# Designing a minibinder against a fibrinogen C-terminal domain

Target, a fibrinogen C-terminal domain-containing protein from Branchiostoma: MYELRVDLEDFEGNSAYAKYSTFRVEDELHRYKLTVGGFSGTAGDSMTRHSSMFFSTKDRDNDASSSHCSQTYKGAWWYDSCHSSNLNGLYLVGAHVSHADGVNWGEWKGHYYSLKHTEMKIRPH

Starting binder, 73 residues: MSDDEWLAILRTFPVELDDGSIEAYFELALYDEDGELIDSATAPNENRSKAIKILAKVMQNGDPYDVDLKDFQ

Predicted starting complex, target first:
Amino acid sequence: MYELRVDLEDFEGNSAYAKYSTFRVEDELHRYKLTVGGFSGTAGDSMTRHSSMFFSTKDRDNDASSSHCSQTYKGAWWYDSCHSSNLNGLYLVGAHVSHADGVNWGEWKGHYYSLKHTEMKIRPH
Amino acid sequence: MSDDEWLAILRTFPVELDDGSIEAYFELALYDEDGELIDSATAPNENRSKAIKILAKVMQNGDPYDVDLKDFQ
Repeated sequence: MYELRVDLEDFEGNSAYAKYSTFRVEDELHRYKLTVGGFSGTAGDSMTRHSSMFFSTKDRDNDASSSHCSQTYKGAWWYDSCHSSNLNGLYLVGAHVSHADGVNWGEWKGHYYSLKHTEMKIRPH
Repeated sequence: MSDDEWLAILRTFPVELDDGSIEAYFELALYDEDGELIDSATAPNENRSKAIKILAKVMQNGDPYDVDLKDFQ
């Protein structure tokens, strides 16, 4: 079982983080199923909702929606219907008019702000 | 309470191209139990799903030496 830390930075010099004491990604046979929990941090919790979801890419729709979230939101993530975080989305450089297709952490800067820097860091727990 | 010894770090950062446009790159870096860098690779945005698959493999076997970052690039 691993710990996850997410570090986020916007274009205005602000930063925030999220920590998850439980983080596990299963193998390809199990479609990279996510287990995530134990949230703390300053960025708000944009990942717990994705726990138990499978990993979707533009070529593989494994989400919890009838639509193809990865194609709609231009990322690769553990989409449900569809996301509150999208760290592998389009690099839209700050504020954007398109809905939720940027590098977004919904509980911090919302679905219309694409972040400057992100880090996902893991270590054994 | 040290945060210094991460097994793997996946980061997204901007790269300014010669024409002034901005492109995102993804870096995956793997570290041993002593905090020493084993290997790292940087890839353009279209390869980002591969980083998650590599992280899953490292998490399955607990061995960052048992992955090949050539597939990320």

The binder's first strand pairs with the target strand running through T118, M120 and I122. Its helix lies across target V25, Y32, F55 and W78, its second strand touches target Y91, and its N-terminal loop meets target R123.

Every structure and binding effect described here is computed, not measured. Each round edits the best design so far, the incumbent, and is compared with it. From here on, residues belong to the binder unless labelled as the target's.

## The helix and the paired strand

In round 1, the predicted interaction is reinforced due to M1Q+T12I+R48F. On the helix, R48 hydrogen-bonds to the backbone of target K74 and N88, whereas F48 lies against target F55, W77 and N88, plausibly a better match for these aromatic neighbors. Q1 adds a hydrogen bond to target R123. I12 keeps the strand's backbone bond to target T118 but loses threonine's additional bond and its contact with target Y91. Nearby, N45 gains hydrogen bonds to target N88. The credit cannot be divided, and all three edits enter the incumbent.

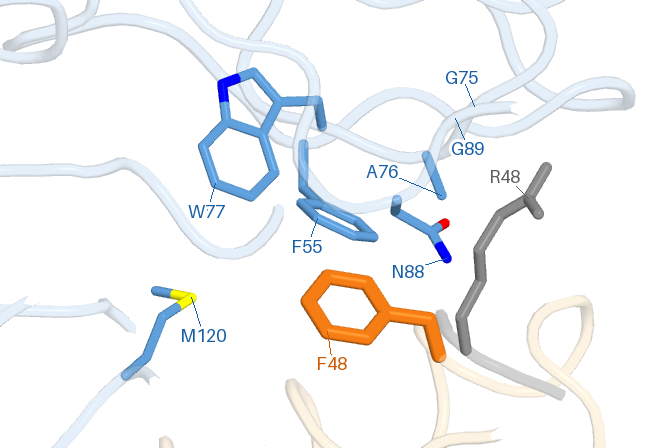
R48F near target F55, W77 and N88, with the old side chain gray, the new one orange and target residues blue. Only one of the repeated predictions is pictured each time, with dashes for its possible hydrogen bonds; the text follows the consensus of the predictions, so the two can differ.

Round 2 asks about W6F+L7N+M59Q. If these edits were made, binding would probably be compromised. F6, in the N-terminal loop, touches the same residues as tryptophan, target R5 and K121 through R123, but with a smaller ring. N7 keeps its backbone pairing with target I122 and trades contact with target Y2 for target P124. On the helix, Q59 replaces methionine's packing on target F23 with hydrogen bonds to the backbone of target F23 and V25. This round alone cannot locate the cost, and the incumbent stays.

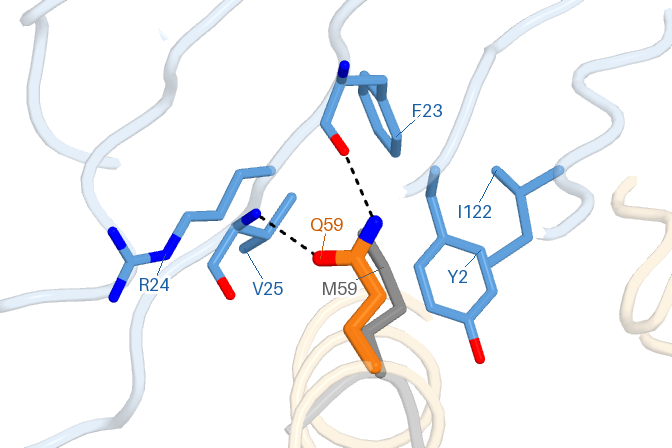
M59Q among target Y2, F23, R24, V25 and I122.

For round 3, our computational screen predicts that S49A leaves binding about the same. Serine and alanine both rest on target F55, so the hydroxyl at this helix position appears dispensable. The incumbent keeps serine.

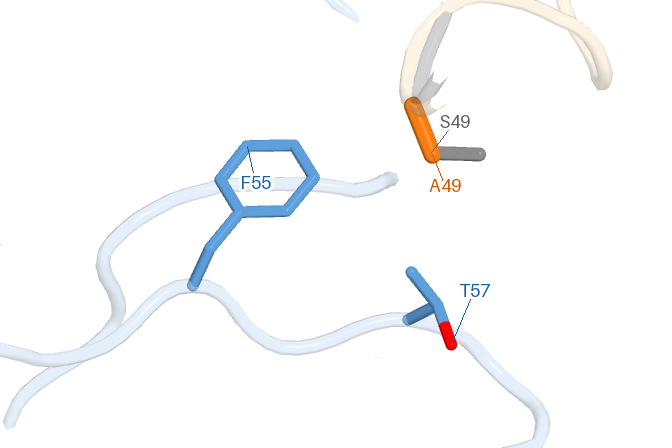
S49A beside target F55 and T57.

In round 4, note that I22L+A56R+M59K is expected to weaken the complex greatly. In the incumbent, I22 touches target Y91, A56 sits against target V25 and Y32, and M59 lies on target Y2, F23 and R24. The variant cannot be placed on the target with confidence, so there are no new contacts to read. Two long, positive side chains may suit this largely nonpolar helix face poorly, but that is an inference. The edits are dropped.

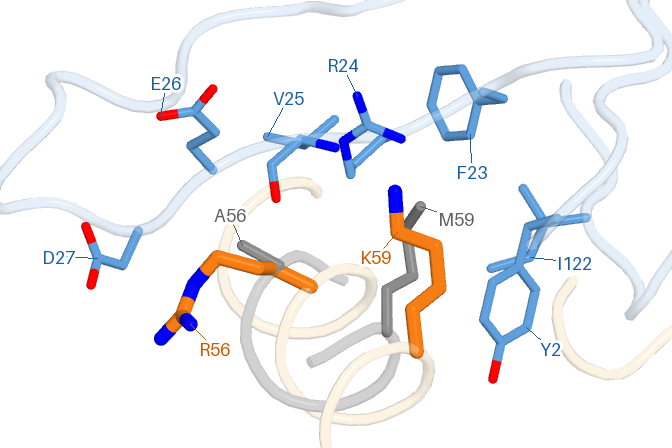
M59K and A56R near target Y2, F23, R24, V25 and D27.

In round 5, the model says A24G+N45H+M59Q leaves the interface about as strong as before. G24, on the second strand, all but loses alanine's contact with target Y91. H45, in the loop before the helix, keeps the bonds involving the backbone of target N88 and G89, while packing replaces the remaining bond to target N88. Q59 again bonds to the backbone of target F23 and V25. Glutamine can therefore be accommodated in this combination, which turns suspicion in round 2 toward the other edits. The incumbent is unchanged.

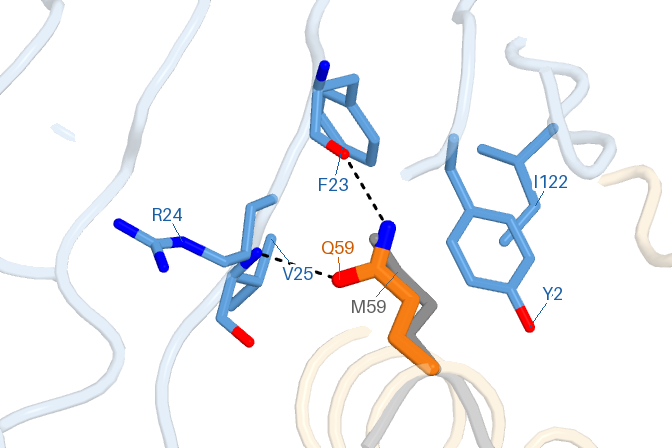
M59Q with target Y2, F23, R24, V25 and I122.

## The loops and the helix face

In round 6, the predicted interaction is undermined due to Q1W+W6P+P14W. W1 loses glutamine's hydrogen bond and only grazes target R123. P6 gives up tryptophan's broad contact, merely brushing target I122 and R123. On the first strand, W14 keeps target Y91 and also reaches target K116. The added bulk there seemingly cannot repay the losses near the N-terminus, and none of the edits is kept.

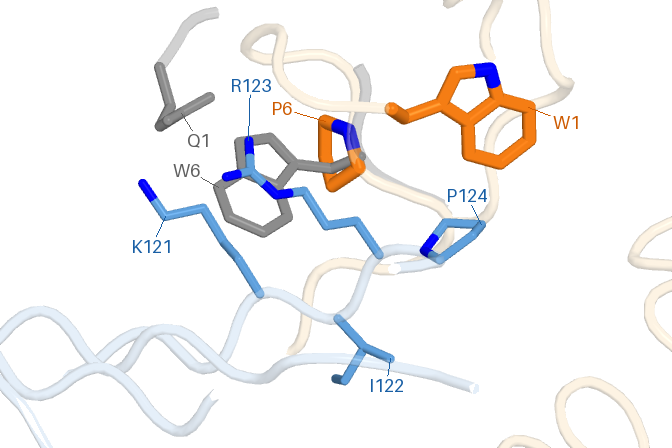
Q1W and W6P by target K121 through P124, with the old binder laid onto the new pose.

Round 7 brings N45Q+I52E+L55M, with which binding would probably be severely compromised. Q45 retains most of asparagine's bonding to target N88 and G89, though its own backbone bond goes. M55 touches target I122 as leucine does. E52 occupies isoleucine's place against target F55 and W78. Shielding a carboxylate from water against aromatic rings is usually costly, which makes I52E the likeliest cause, though it is not tested alone. The incumbent stands.

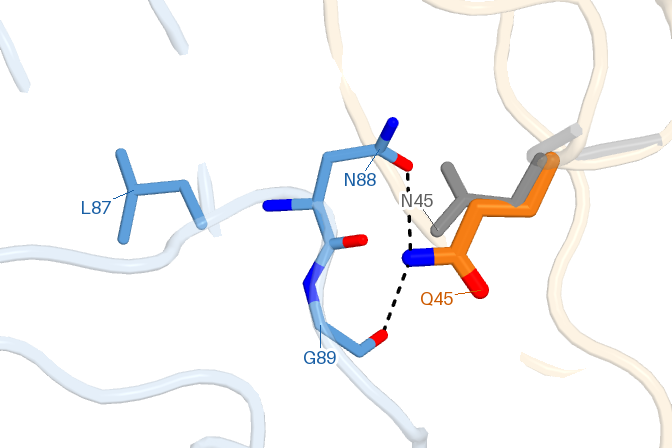
N45Q beside target L87, N88 and G89.

For round 8, the screen predicts that R11L+F48Y+A56V weakens binding. L11 keeps arginine's contact with target E119 and adds target H117, but offers no positive charge to the glutamate. Y48 has the same neighbors as phenylalanine, target F55, W77 and N88, and brings a hydroxyl among them. The bulkier V56 reaches target D27 as well as target V25 and Y32, while M59 loses target R24. Lost charge pairing or crowding could be responsible; the contacts do not decide. All three are set aside.

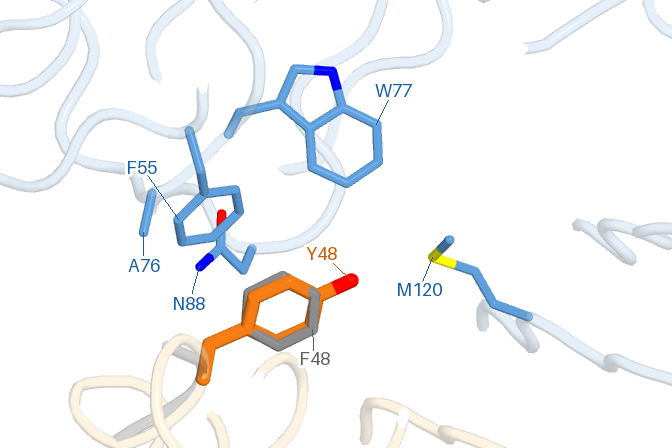
F48Y among target F55, A76, W77, N88 and M120.

In round 9, note that E5D+L10E+N45I is expected to weaken the complex. D5 forms a salt bridge with target R123, which E5 hardly reaches. E10 preserves the backbone pairing with target M120 but puts a charge where the strand had leucine. I45 loses all of asparagine's hydrogen bonds and only skims target L87 through G89. Either of the latter changes could outweigh the salt bridge, and the incumbent remains.

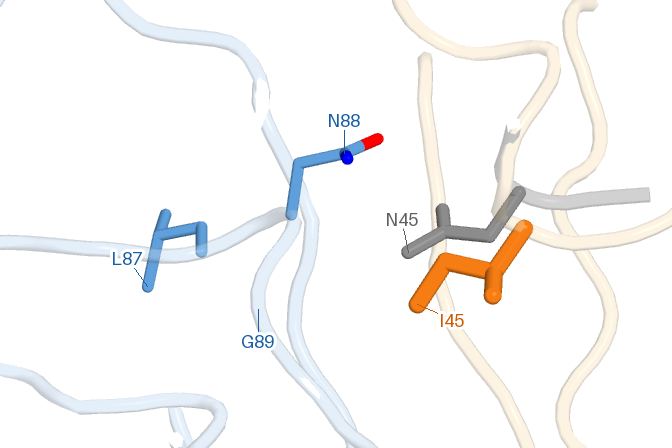
N45I next to target L87, N88 and G89.

In round 10, the model says N45E leaves the interface's strength essentially intact. Glutamate keeps only the bond from its own backbone to target N88. Asparagine's other hydrogen bonds, to target N88 and G89, therefore seem to add little net benefit. The edit is not adopted here.

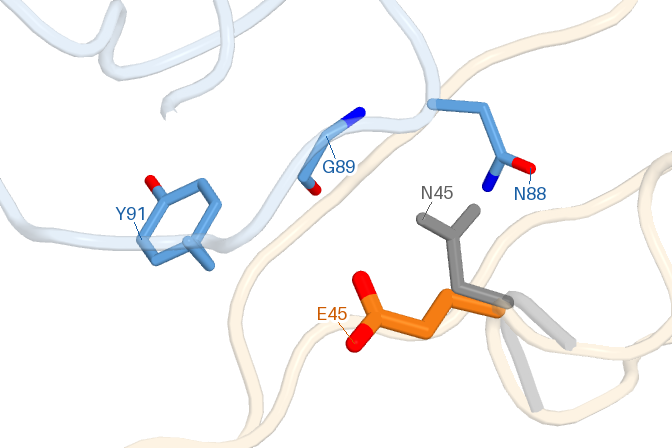
N45E near target N88, G89 and Y91.

In round 11, the predicted interaction is largely undisturbed by D3E. In the incumbent, D3 has no lasting target contact, while E3 makes a backbone hydrogen bond to target R123. Such a bond in a terminal loop may be too exposed to matter much. Aspartate stays.

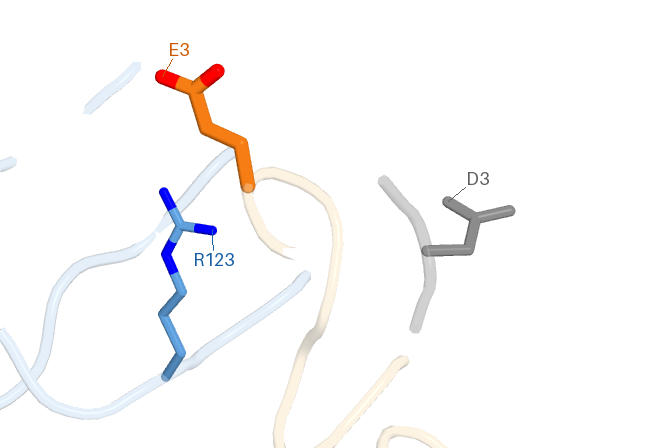
D3E by target R123, with the old binder laid onto the new pose.

## The two strands and the helix rim

Round 12 turns to K53Q, with which binding would probably be little changed. Both side chains lie against target Y32, suggesting that this helix contact does not depend on a positive charge. Lysine is retained.

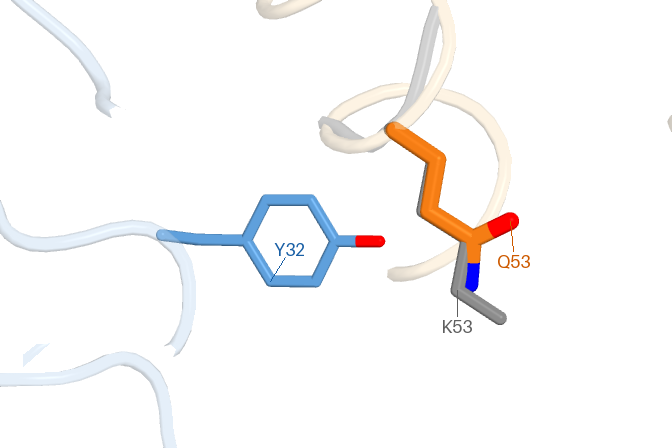
K53Q against target Y32.

For round 13, the screen predicts that L10D+I22S+K53A weakens binding. A53 still touches target Y32, but S22 loses isoleucine's contact with target Y91. D10 keeps its backbone bond to target M120 and now packs against it, while the strand around it rearranges: A8 loses its pairing with target I122, and I9 pairs with target M120. As in round 9, an acid at position 10 accompanies a decline, perhaps by unsettling the strand. The edits are discarded.

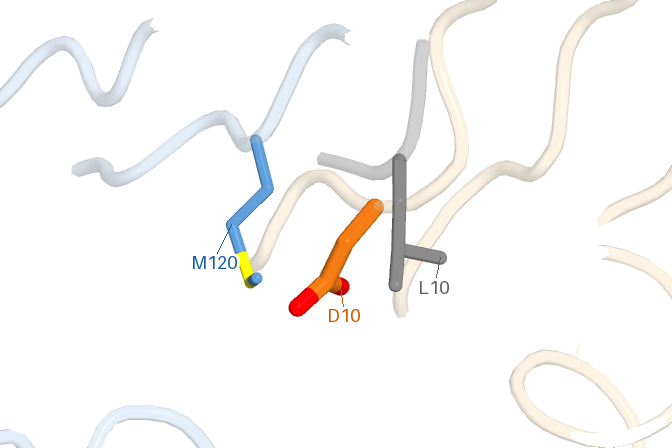
L10D beside target M120.

In round 14, note that R11L+I22E+K53S is expected to weaken the complex. L11 again touches target E119 without a complementary charge. E22 makes only glancing contact with target Y91 and V93, and S53 stays on target Y32. Both rounds that make position 22 polar fare worse, as do both with R11L, so either edit could contribute. The incumbent holds.

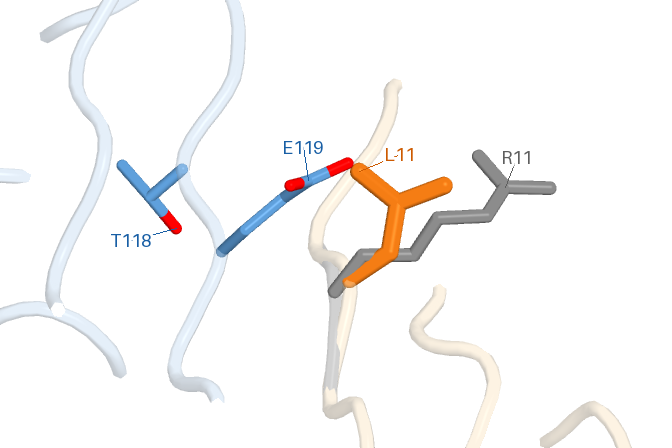
R11L near target T118 and E119.

In round 15, the model says L7N+N45E+V58I strengthens the interface. N7 gives up leucine's contact with target Y2 but keeps the backbone pairing with target I122. E45 again retains only its backbone bond to target N88, and I58, like valine, scarcely touches target Y2. Elsewhere, A8 gains contact with target I122, I22 with target V93, and F48 with target M120. Since N45E alone is neutral, the gain may come from the other edits or the combination letting the binder settle more closely. This becomes the incumbent.

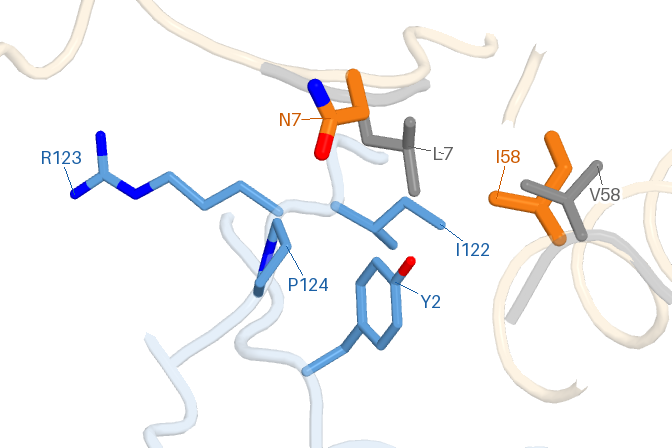
L7N and V58I near target Y2, I122, R123 and P124.

In round 16, the predicted interaction is greatly undermined due to W6F+K53R+M59Q. F6 loses tryptophan's reach to target E3, and R53 stays on target Y32. Q59 makes its familiar backbone bonds but gives up the packing that M59 now has on target V25 and I122. D3 also comes near the like-charged target E119 while forming a salt bridge with target K121. W6F and M59Q have now declined together twice; given round 5, the smaller ring is a reasonable suspect, though never isolated. Nothing is carried forward.

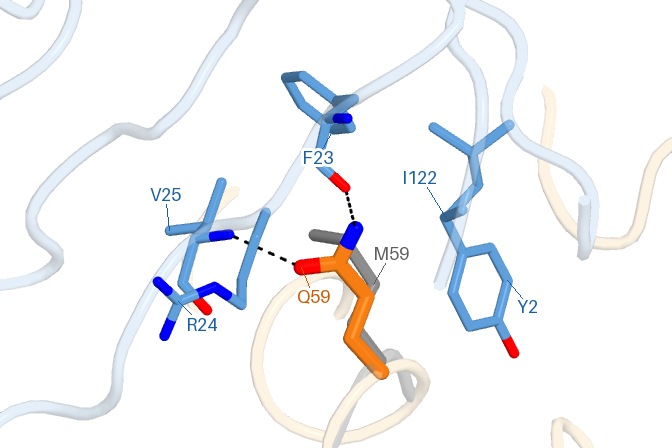
M59Q amid target Y2, F23, R24, V25 and I122.

Round 17 tests E23R. If this edit were made, binding would probably be improved. Neither side chain at this second-strand position contacts the target steadily, and I22 even loses target V93, so contacts do not explain the gain. Reversing a charge on an acidic binder might help its fold or its long-range electrostatics. R23 joins the incumbent.

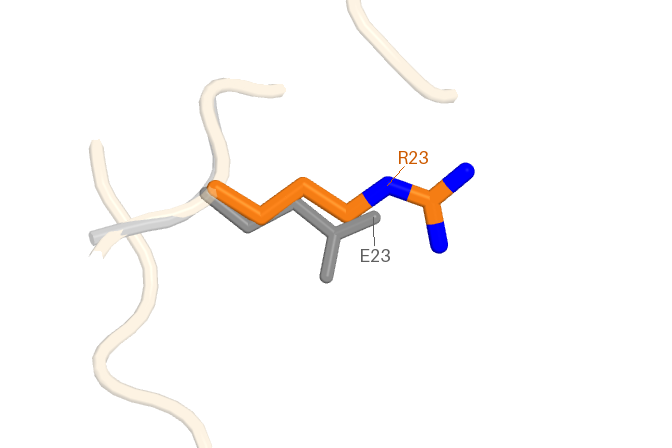
E23R, with no target residue close enough to be drawn.

For round 18, the screen predicts that A24G+K53R+V67I weakens binding. G24 again nearly loses target Y91, R53 keeps target Y32, and loop position 67 stays clear of the target. Glycine may loosen the strand, yet it is tolerated in round 5, while K53R also appears in the weaker design of round 16. The cause is unresolved, and the edits are dropped.

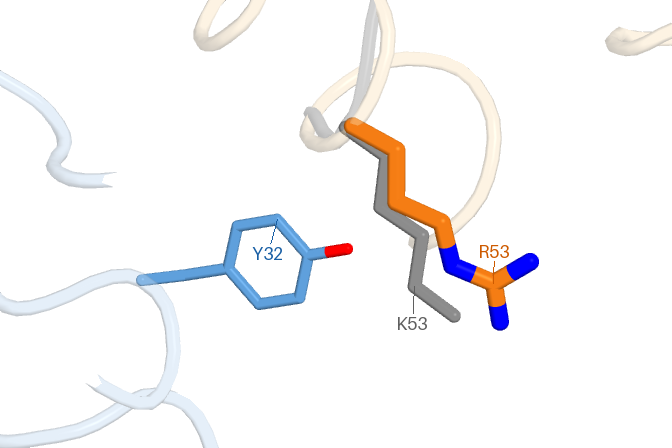
K53R against target Y32.

## What this target wants

The best design overall comes from round 17 and carries M1Q+L7N+T12I+E23R+N45E+R48F+V58I. It is predicted to bind far better than the start, with a confidently modelled interface.

Final binder: QSDDEWNAILRIFPVELDDGSIRAYFELALYDEDGELIDSATAPEENFSKAIKILAKIMQNGDPYDVDLKDFQ

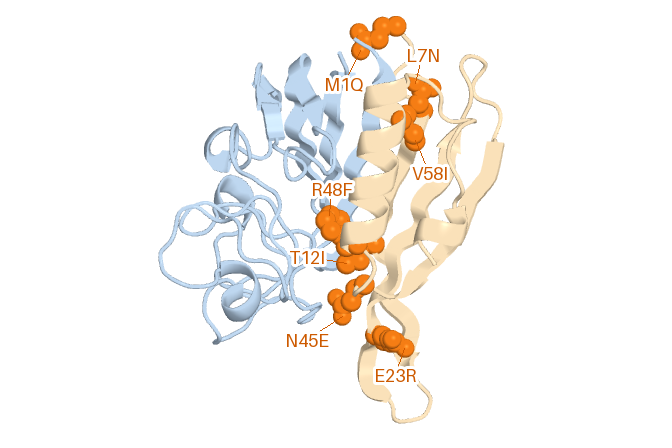
The whole final complex, with the target pale blue, the binder pale orange and side chains that differ from the start as orange spheres.

The predictions favor a strand whose backbone pairs with target T118, M120 and I122 through positions 7, 8, 10 and 12. They favor a large aromatic, W6, over target R5 and K121 through R123, with leucine at 10 and arginine at 11, beside target E119. At target Y91, they favor nonpolar contact from I12, P14, I22 and A24.

On the helix, the preferred face is hydrophobic: F48 and I52 against target F55, W77 and W78, a small A56 against target V25 and Y32, and M59 reaching target Y2, F23 and I122. Position 45 tolerates several polar residues that keep its backbone bond to target N88, position 49 accepts alanine, and position 53 accepts glutamine. Arginine is favored over glutamate at 23, away from the interface.

The predictions argue against acids at 10 and 52, polar residues at 22, a smaller side chain at 6, and positive charges introduced together at 56 and 59. These warnings come from combined edits, so they describe patterns and do not establish the cost of any single substitution.